Q: What are the two sequences?

A: The target is large ribosomal subunit protein uL23 from Mycobacterium tuberculosis: MATLADPRDIILAPVISEKSYGLLDDNVYTFLVRPDSNKTQIKIAVEKIFAVKVASVNTANRQGKRKRTRTGYGKRKSTKRAIVTLAPGSRPIDLFGAPA

The starting binder, a 71-residue minibinder, is: HHHDDDDEERRMFIARVLFNYRIDWYAHRNELDALERAGDDSPAARRRKRYLRRQRRRVYREFMRYRRENQ

Predicted complex (target, then binder):
Amino acid sequence: MATLADPRDIILAPVISEKSYGLLDDNVYTFLVRPDSNKTQIKIAVEKIFAVKVASVNTANRQGKRKRTRTGYGKRKSTKRAIVTLAPGSRPIDLFGAPA
Amino acid sequence: HHHDDDDEERRMFIARVLFNYRIDWYAHRNELDALERAGDDSPAARRRKRYLRRQRRRVYREFMRYRRENQ
């Protein structure tokens, strides 16, 4: 029997882009998450993994990039991103440096 | 390009491996912080703290090795 979903199965990787990097000073972090996760699951997972307090989670689905195939359009897998805002006073999450 | 797609998949795989090391590092830090807040000075608590500190150093070394090998 499986236990509760492992937070590692919900929070898959950080999203590294100029936009997400520019938000770090505001304690806003973007993660790639399981497409079938909801905001509550994402909040709990981030708080558990990083020992932080989350103020809000916004999600955005990204449709997979379409590819032309021999029989028509194929669809790449869809992705889901979570934009996580930490509560005021929460310590930051270190996503990009070497773990110290 | 097929090479562009393959490169993106490889980069994502590497990023997920590095992220898993970082999650391990956080798990050890979180337990260490909890032990320190409890103020337990028993020999068992001291051994557990030493173990966790060693594990954080090991994870750091493995993270750095993996990143170096897969740049």

Q: Where do they meet?

A: The binder's first helix lies across target Arg8, Ile11 to Pro14, Phe31, Leu32, Ile49 and Phe50. Both binder helices meet the target's loop from Arg91 onward. Every structure and outcome here is a computer prediction, not a measurement.

Q: Taking the starting binder as the reference, what is the verdict on p.Phe19Met with p.Phe63Ser? Phe19 packs against target Ile11 to Pro14, Phe31 and Phe50, and Phe63 against target Pro99.

A: A predicted help, so this mutant becomes the reference. Met19 keeps target Leu12 to Pro14 and Phe31, while Ser63 has no lasting contact. Binder Arg16 and Asn20 gain contacts, though Arg22 loses its salt bridge to target Asp94. Flexible methionine may let the helix settle better, but neither mutation is isolated.

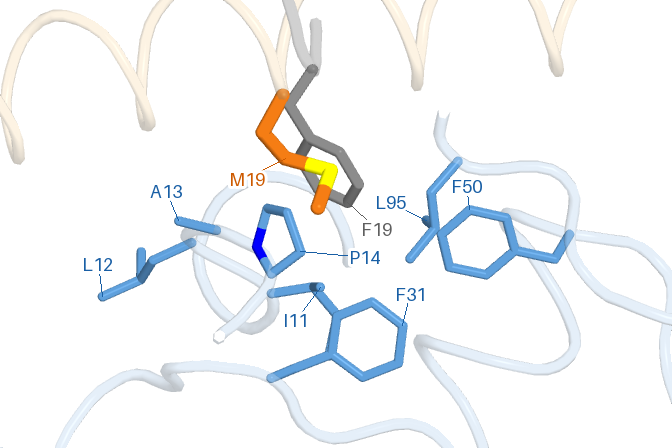
The p.Phe19Met site near target Ile11 to Pro14, Phe31 and Phe50, with the old side chain gray, the new orange and target residues blue. These views use one predicted model apiece and draw its polar contacts as dashes; the description keeps to bonds found in a majority of the models.

Q: Do p.Glu8Phe, p.Arg29Ser and p.Arg56Lys improve or spoil binding? Glu8 is free of the target, Arg29 hydrogen-bonds to target Phe50's backbone beside Arg91, and Arg56 touches target Pro99.

A: They seem to do neither in the prediction, and the reference stays. None of the new residues holds a contact, but binder Asn30 gains a hydrogen bond to target Arg91. Relieving repulsion between Arg29 and that arginine may offset the losses.

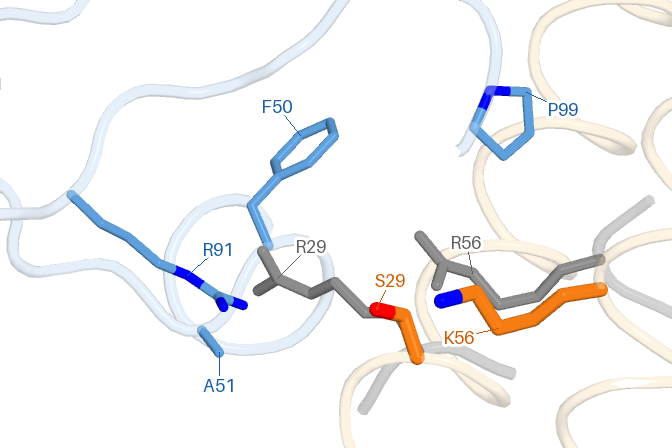
Mutations p.Arg29Ser and p.Arg56Lys, with target Phe50, Arg91 and Pro99.

Q: Do p.Ala15Gly, p.Arg22Ala, p.Ile23Val and p.Arg57Phe weaken or strengthen binding? Arg22 grips the target's Asp94 to Gly97 and Ile23 its Arg8 and Ile49. Ala15 grazes its Leu12 and Ala13, and Arg57 its Pro99.

A: They greatly weaken predicted binding, leaving no reliable placement. Three side chains shrink, probably costing packing, and glycine may loosen the helix.

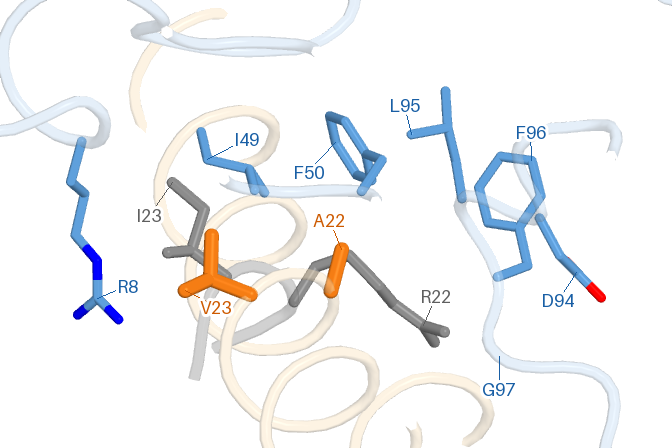
Mutations p.Arg22Ala and p.Ile23Val, with target Arg8, Ile49 and Asp94 to Gly97.

Q: Are p.Glu8Asp, p.Glu9Asp, p.Arg29Ile and p.Asn30Glu a help or a hindrance? Neither glutamate holds the target, Arg29 meets its Phe50 and Arg91, and Asn30 hydrogen-bonds to its Ile49 backbone.

A: A large predicted hindrance, with no dependable binding geometry. Arg29 has already proved replaceable, so Asn30 is a suspect: glutamate cannot donate a hydrogen bond as its amide does.

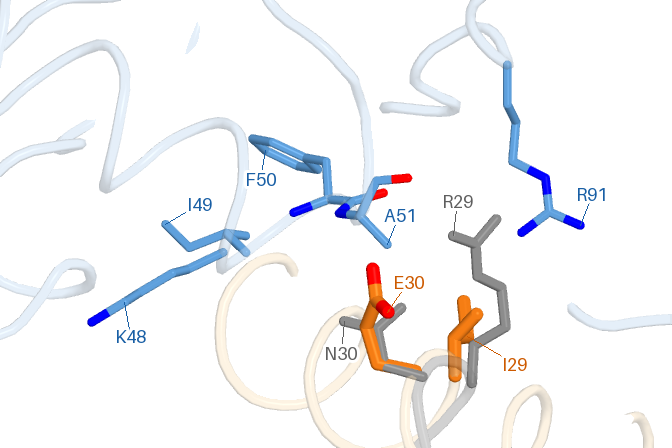
Mutations p.Asn30Glu and p.Arg29Ile, overlaid on the reference pose near target Ile49, Phe50 and Arg91.

Q: Do p.Asp5Gln, p.Met19Ser, p.Asp24Leu and p.Tyr60Val improve or spoil things? Asp5 touches the target's Lys67, Met19 its patch around Pro14, and Tyr60 its Gly97 to Pro99. Asp24 forms a salt bridge with its Arg8.

A: They spoil predicted binding badly, and the binder's position becomes uncertain. Serine is probably too small and polar for that hydrophobic patch, but the lost charge pair and ring could also matter.

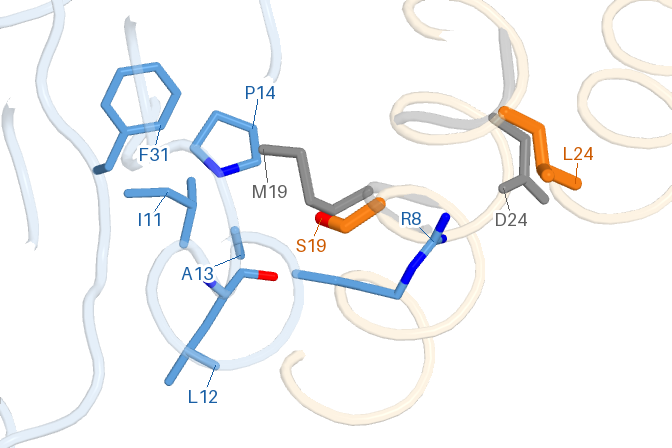
Mutations p.Met19Ser and p.Asp24Leu, overlaid on the reference pose near target Arg8, Ile11 to Pro14 and Phe31.

Q: Is binding weaker or stronger with p.Asp6Asn, p.Arg16Met and p.Tyr60Pro? Asp6 makes no steady contact, and Tyr60 rests on target Gly97 to Pro99. Arg16 bonds to the target's Arg8 and Ile11 backbone, pairs with its Asp9 and touches its Leu12.

A: Much weaker, as modelled. The binder shifts, Met16 keeps only target Leu12, and Pro60 only target Pro99. Methionine cannot replace arginine's polar bonds, and proline probably disturbs the second helix.

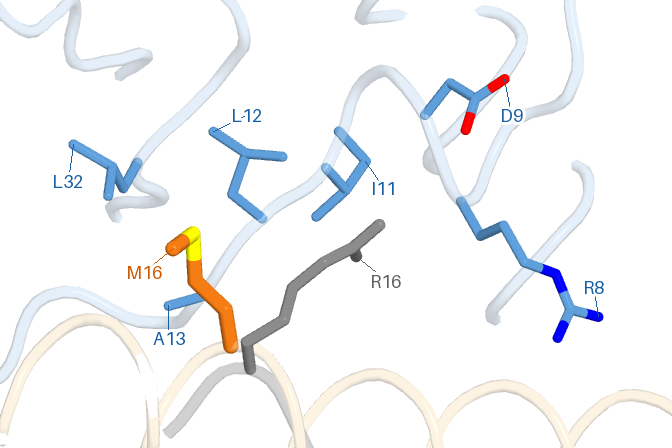
Mutation p.Arg16Met, with target Arg8, Asp9, Ile11 and Leu12.

Q: What is the verdict on p.Met12Ile with p.Arg16Asn? Met12 lies against target Leu32, and Arg16 has those same polar bonds.

A: A major predicted hindrance, with no trustworthy pose. Asparagine is uncharged and probably too short for arginine's partners, while branched isoleucine may fit poorly at position 12.

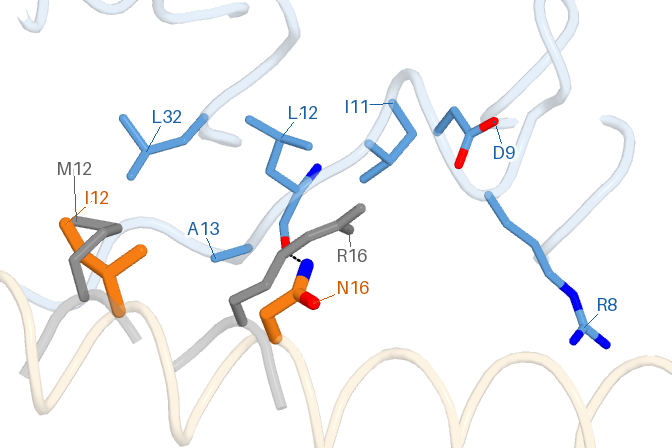
Mutations p.Arg16Asn and p.Met12Ile, with target Arg8, Asp9, Ile11 and Leu32.

Q: Do p.Glu8Phe, p.Arg57Lys and p.Tyr60Ile improve or spoil binding? Glu8 is unengaged, Arg57 brushes target Pro99, and Tyr60 covers target Gly97 to Pro99.

A: They are predicted to spoil it severely. Phe8 and Lys57 hold nothing, Ile60 meets target Pro99 and Ala100, and binder Arg22 and Tyr26 lose packing on that loop. Phe8 was tolerated earlier, so losing tyrosine's broad ring is a likelier cause.

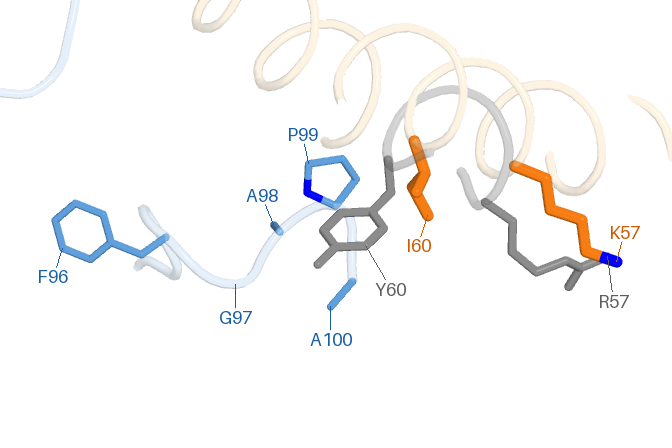
Mutations p.Tyr60Ile and p.Arg57Lys, with target Phe96 to Ala100.

Q: Do p.Glu8Arg and p.Arg16His weaken or strengthen it? Glu8 has no partner, while Arg16 engages target Arg8, Asp9, Ile11 and Leu12.

A: They sharply weaken predicted binding. The binder moves, its Arg8 bonding to target Glu18's backbone and its His16 touching target Ile16. Every Arg16 replacement so far fares badly, though never alone, suggesting that its reach and charge position this reference.

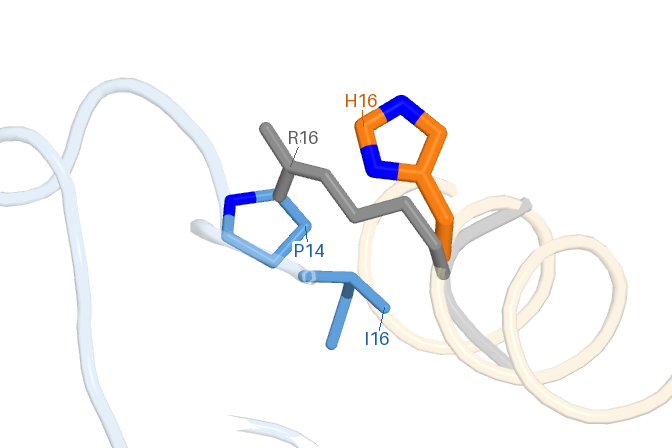
Mutation p.Arg16His, with the reference laid onto the mutant's pose near target Pro14 and Ile16.

Q: Do p.Glu8Ala, p.Glu9Lys, p.Arg22His and p.Tyr26Leu help or hinder? The glutamates lack steady partners, Arg22 holds target Asp94 to Gly97, and Tyr26 packs against target Phe50 and Asp94, bonding to the latter's backbone.

A: They hinder greatly in the prediction, and no convincing complex emerges. Leucine lacks tyrosine's ring and hydroxyl, and histidine may fit the loop poorly, but the causes cannot be separated.

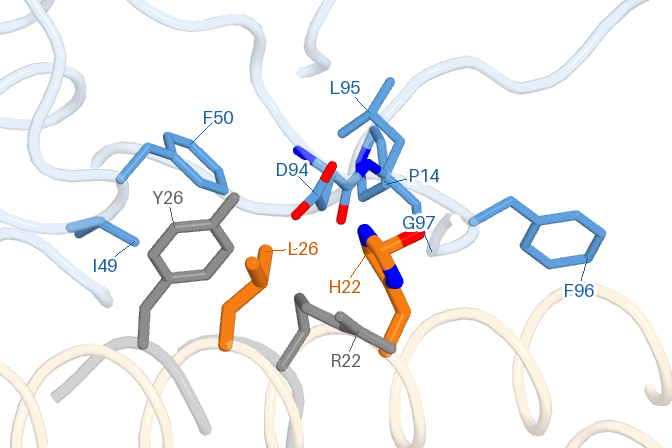
Mutations p.Arg22His and p.Tyr26Leu, with target Phe50 and Asp94 to Gly97.

Q: Do p.Asp5Glu, p.Arg22Ile and p.Ile23Met improve or spoil binding? Asp5 touches the target's Lys67, Arg22 its Asp94 to Gly97, and Ile23 its Arg8 and Ile49.

A: They improve predicted binding, and this mutant becomes the reference. Glu5 loses its contact, Met23 keeps both partners, and Ile22 packs against target Leu95 and Phe96 without arginine's hydrogen bonds. Binder Trp25, Tyr60 and Ser63 now meet target Phe96 too. Enclosing that ring may explain the gain, with isoleucine perhaps supplying hydrophobic bulk that alanine and histidine do not.

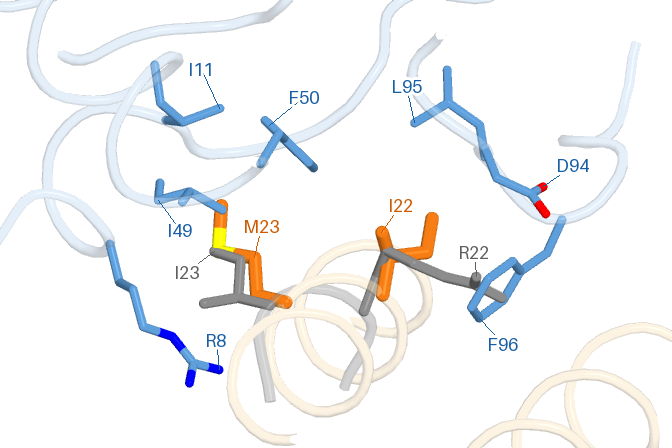
Mutations p.Arg22Ile and p.Ile23Met, with target Arg8, Ile49, Leu95 and Phe96.

Q: Do p.Tyr21Phe and p.Met64Gly weaken or strengthen it? Tyr21 skims target Phe96, and Met64 packs against it.

A: Predicted binding weakens drastically, with no secure placement. Glycine probably opens the pocket around that ring and destabilizes the helix, though the lost hydroxyl may contribute.

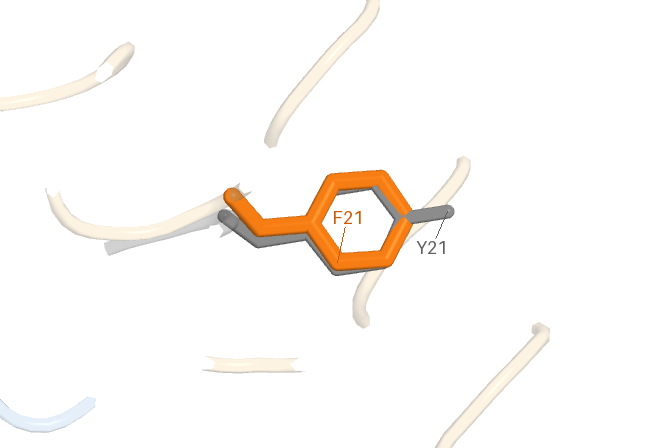
Mutation p.Tyr21Phe, overlaid on the reference pose, with no target residue close enough to draw.

Q: What is the verdict on p.Leu35Ile with p.Val59Ile? Neither old residue holds the target.

A: No real predicted difference, so the reference stands. Both conservative replacements stay off the interface, which probably explains it, although binder Arg29 loses its bond to target Phe50.

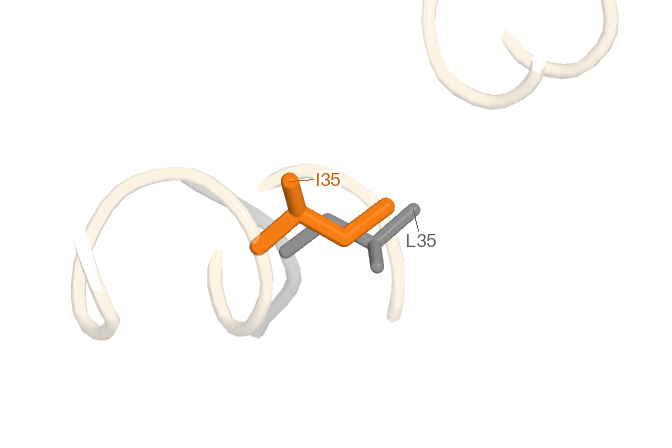
Mutation p.Leu35Ile, with no target residue close enough to draw.

Q: Do p.Phe13Arg, p.Lys49Met, p.Leu52Asn and p.Arg56Gln improve or spoil binding? None of these positions steadily touches the reference's target.

A: They improve it in the prediction, making this the reference. The new residues make no lasting contacts either, so the gain has no direct explanation. Binder Glu9 does gain contact with target Lys67 and a salt bridge to target Arg76, perhaps indirectly.

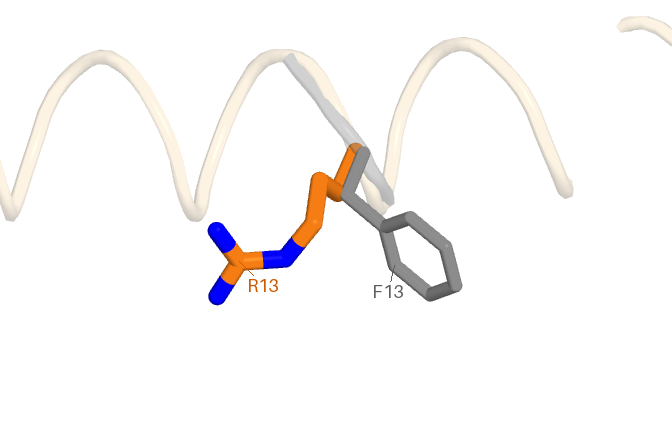
Mutation p.Phe13Arg, with no target residue near enough to show.

Q: Is binding weaker or stronger with p.Trp25Leu and p.Tyr60Met? Both old rings press against target Phe96.

A: Weaker, by prediction. Leu25 loses contact, Met60 only grazes target Gly97, and binder Ile22 and Met64 also let go of target Phe96. The aromatic pair probably helps hold that ring in place.

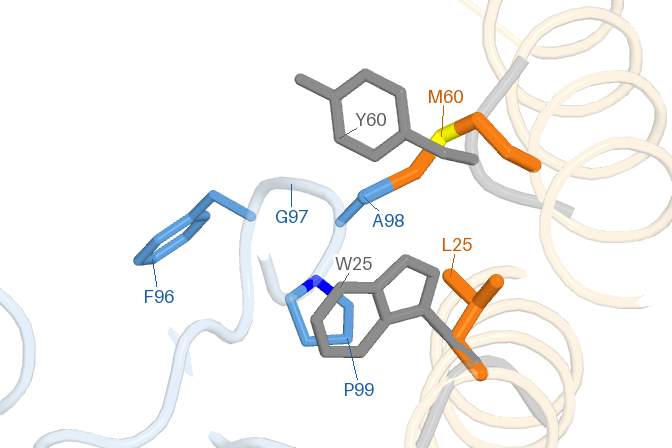
Mutations p.Tyr60Met and p.Trp25Leu, with target Phe96 to Pro99.

Q: Do p.Glu9Asp and p.Asp24Asn help or hinder? Glu9 forms salt bridges with target Lys67 and Arg76, and Asp24 with target Arg8.

A: Neither, really, as predicted, and the reference is unchanged. Asp9 keeps target Arg76, and Asn24 hydrogen-bonds to target Arg8. Retaining a polar link at each site seems sufficient.

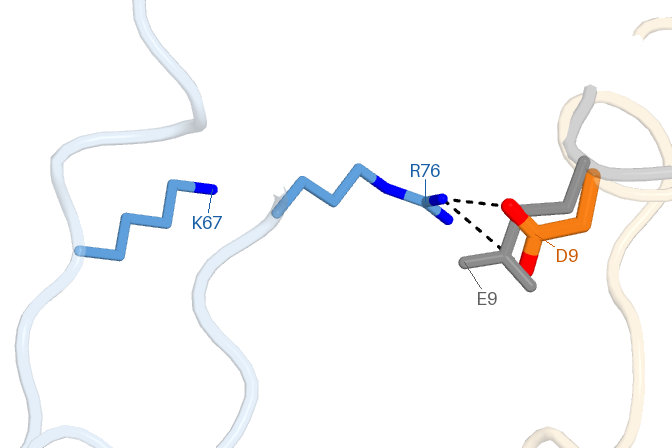
Mutation p.Glu9Asp, with target Lys67 and Arg76.

Q: Which design is best overall?

A: The current reference, predicted to bind far better than the start, with a confidently modelled interface. It carries p.Asp5Glu, p.Phe13Arg, p.Phe19Met, p.Arg22Ile, p.Ile23Met, p.Lys49Met, p.Leu52Asn, p.Arg56Gln and p.Phe63Ser.

Its sequence is: HHHDEDDEERRMRIARVLMNYIMDWYAHRNELDALERAGDDSPAARRRMRYNRRQQRRVYRESMRYRRENQ

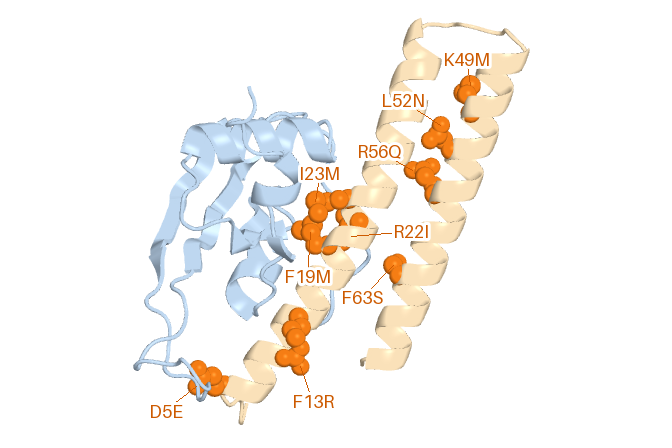
The final complex, target pale blue and binder pale orange, with side chains differing from the start as orange spheres.

Q: What does this target want from a binder?

A: The predictions favor sizeable hydrophobic side chains along the first helix: Met12 against target Leu32, Met19 against target Leu12 to Pro14 and Phe31, and Met23 against target Arg8 and Ile49. They also favor enclosing target Phe96 with binder Ile22, Met64 and the rings of Trp25 and Tyr60.

Binder Tyr26 and Asn30 supply backbone hydrogen bonds, while positions 9, 24 and 33 offer acidic partners to target arginines, with asparagine tolerated at 24. Binder Arg16 looks worth keeping, although it is not among the final steady contacts.

Since mutations come in groups, individual roles remain inferences, but the predictions argue against shrinking the packing residues, replacing Tyr60 with a nonaromatic side chain, or putting glycine or proline into the helices.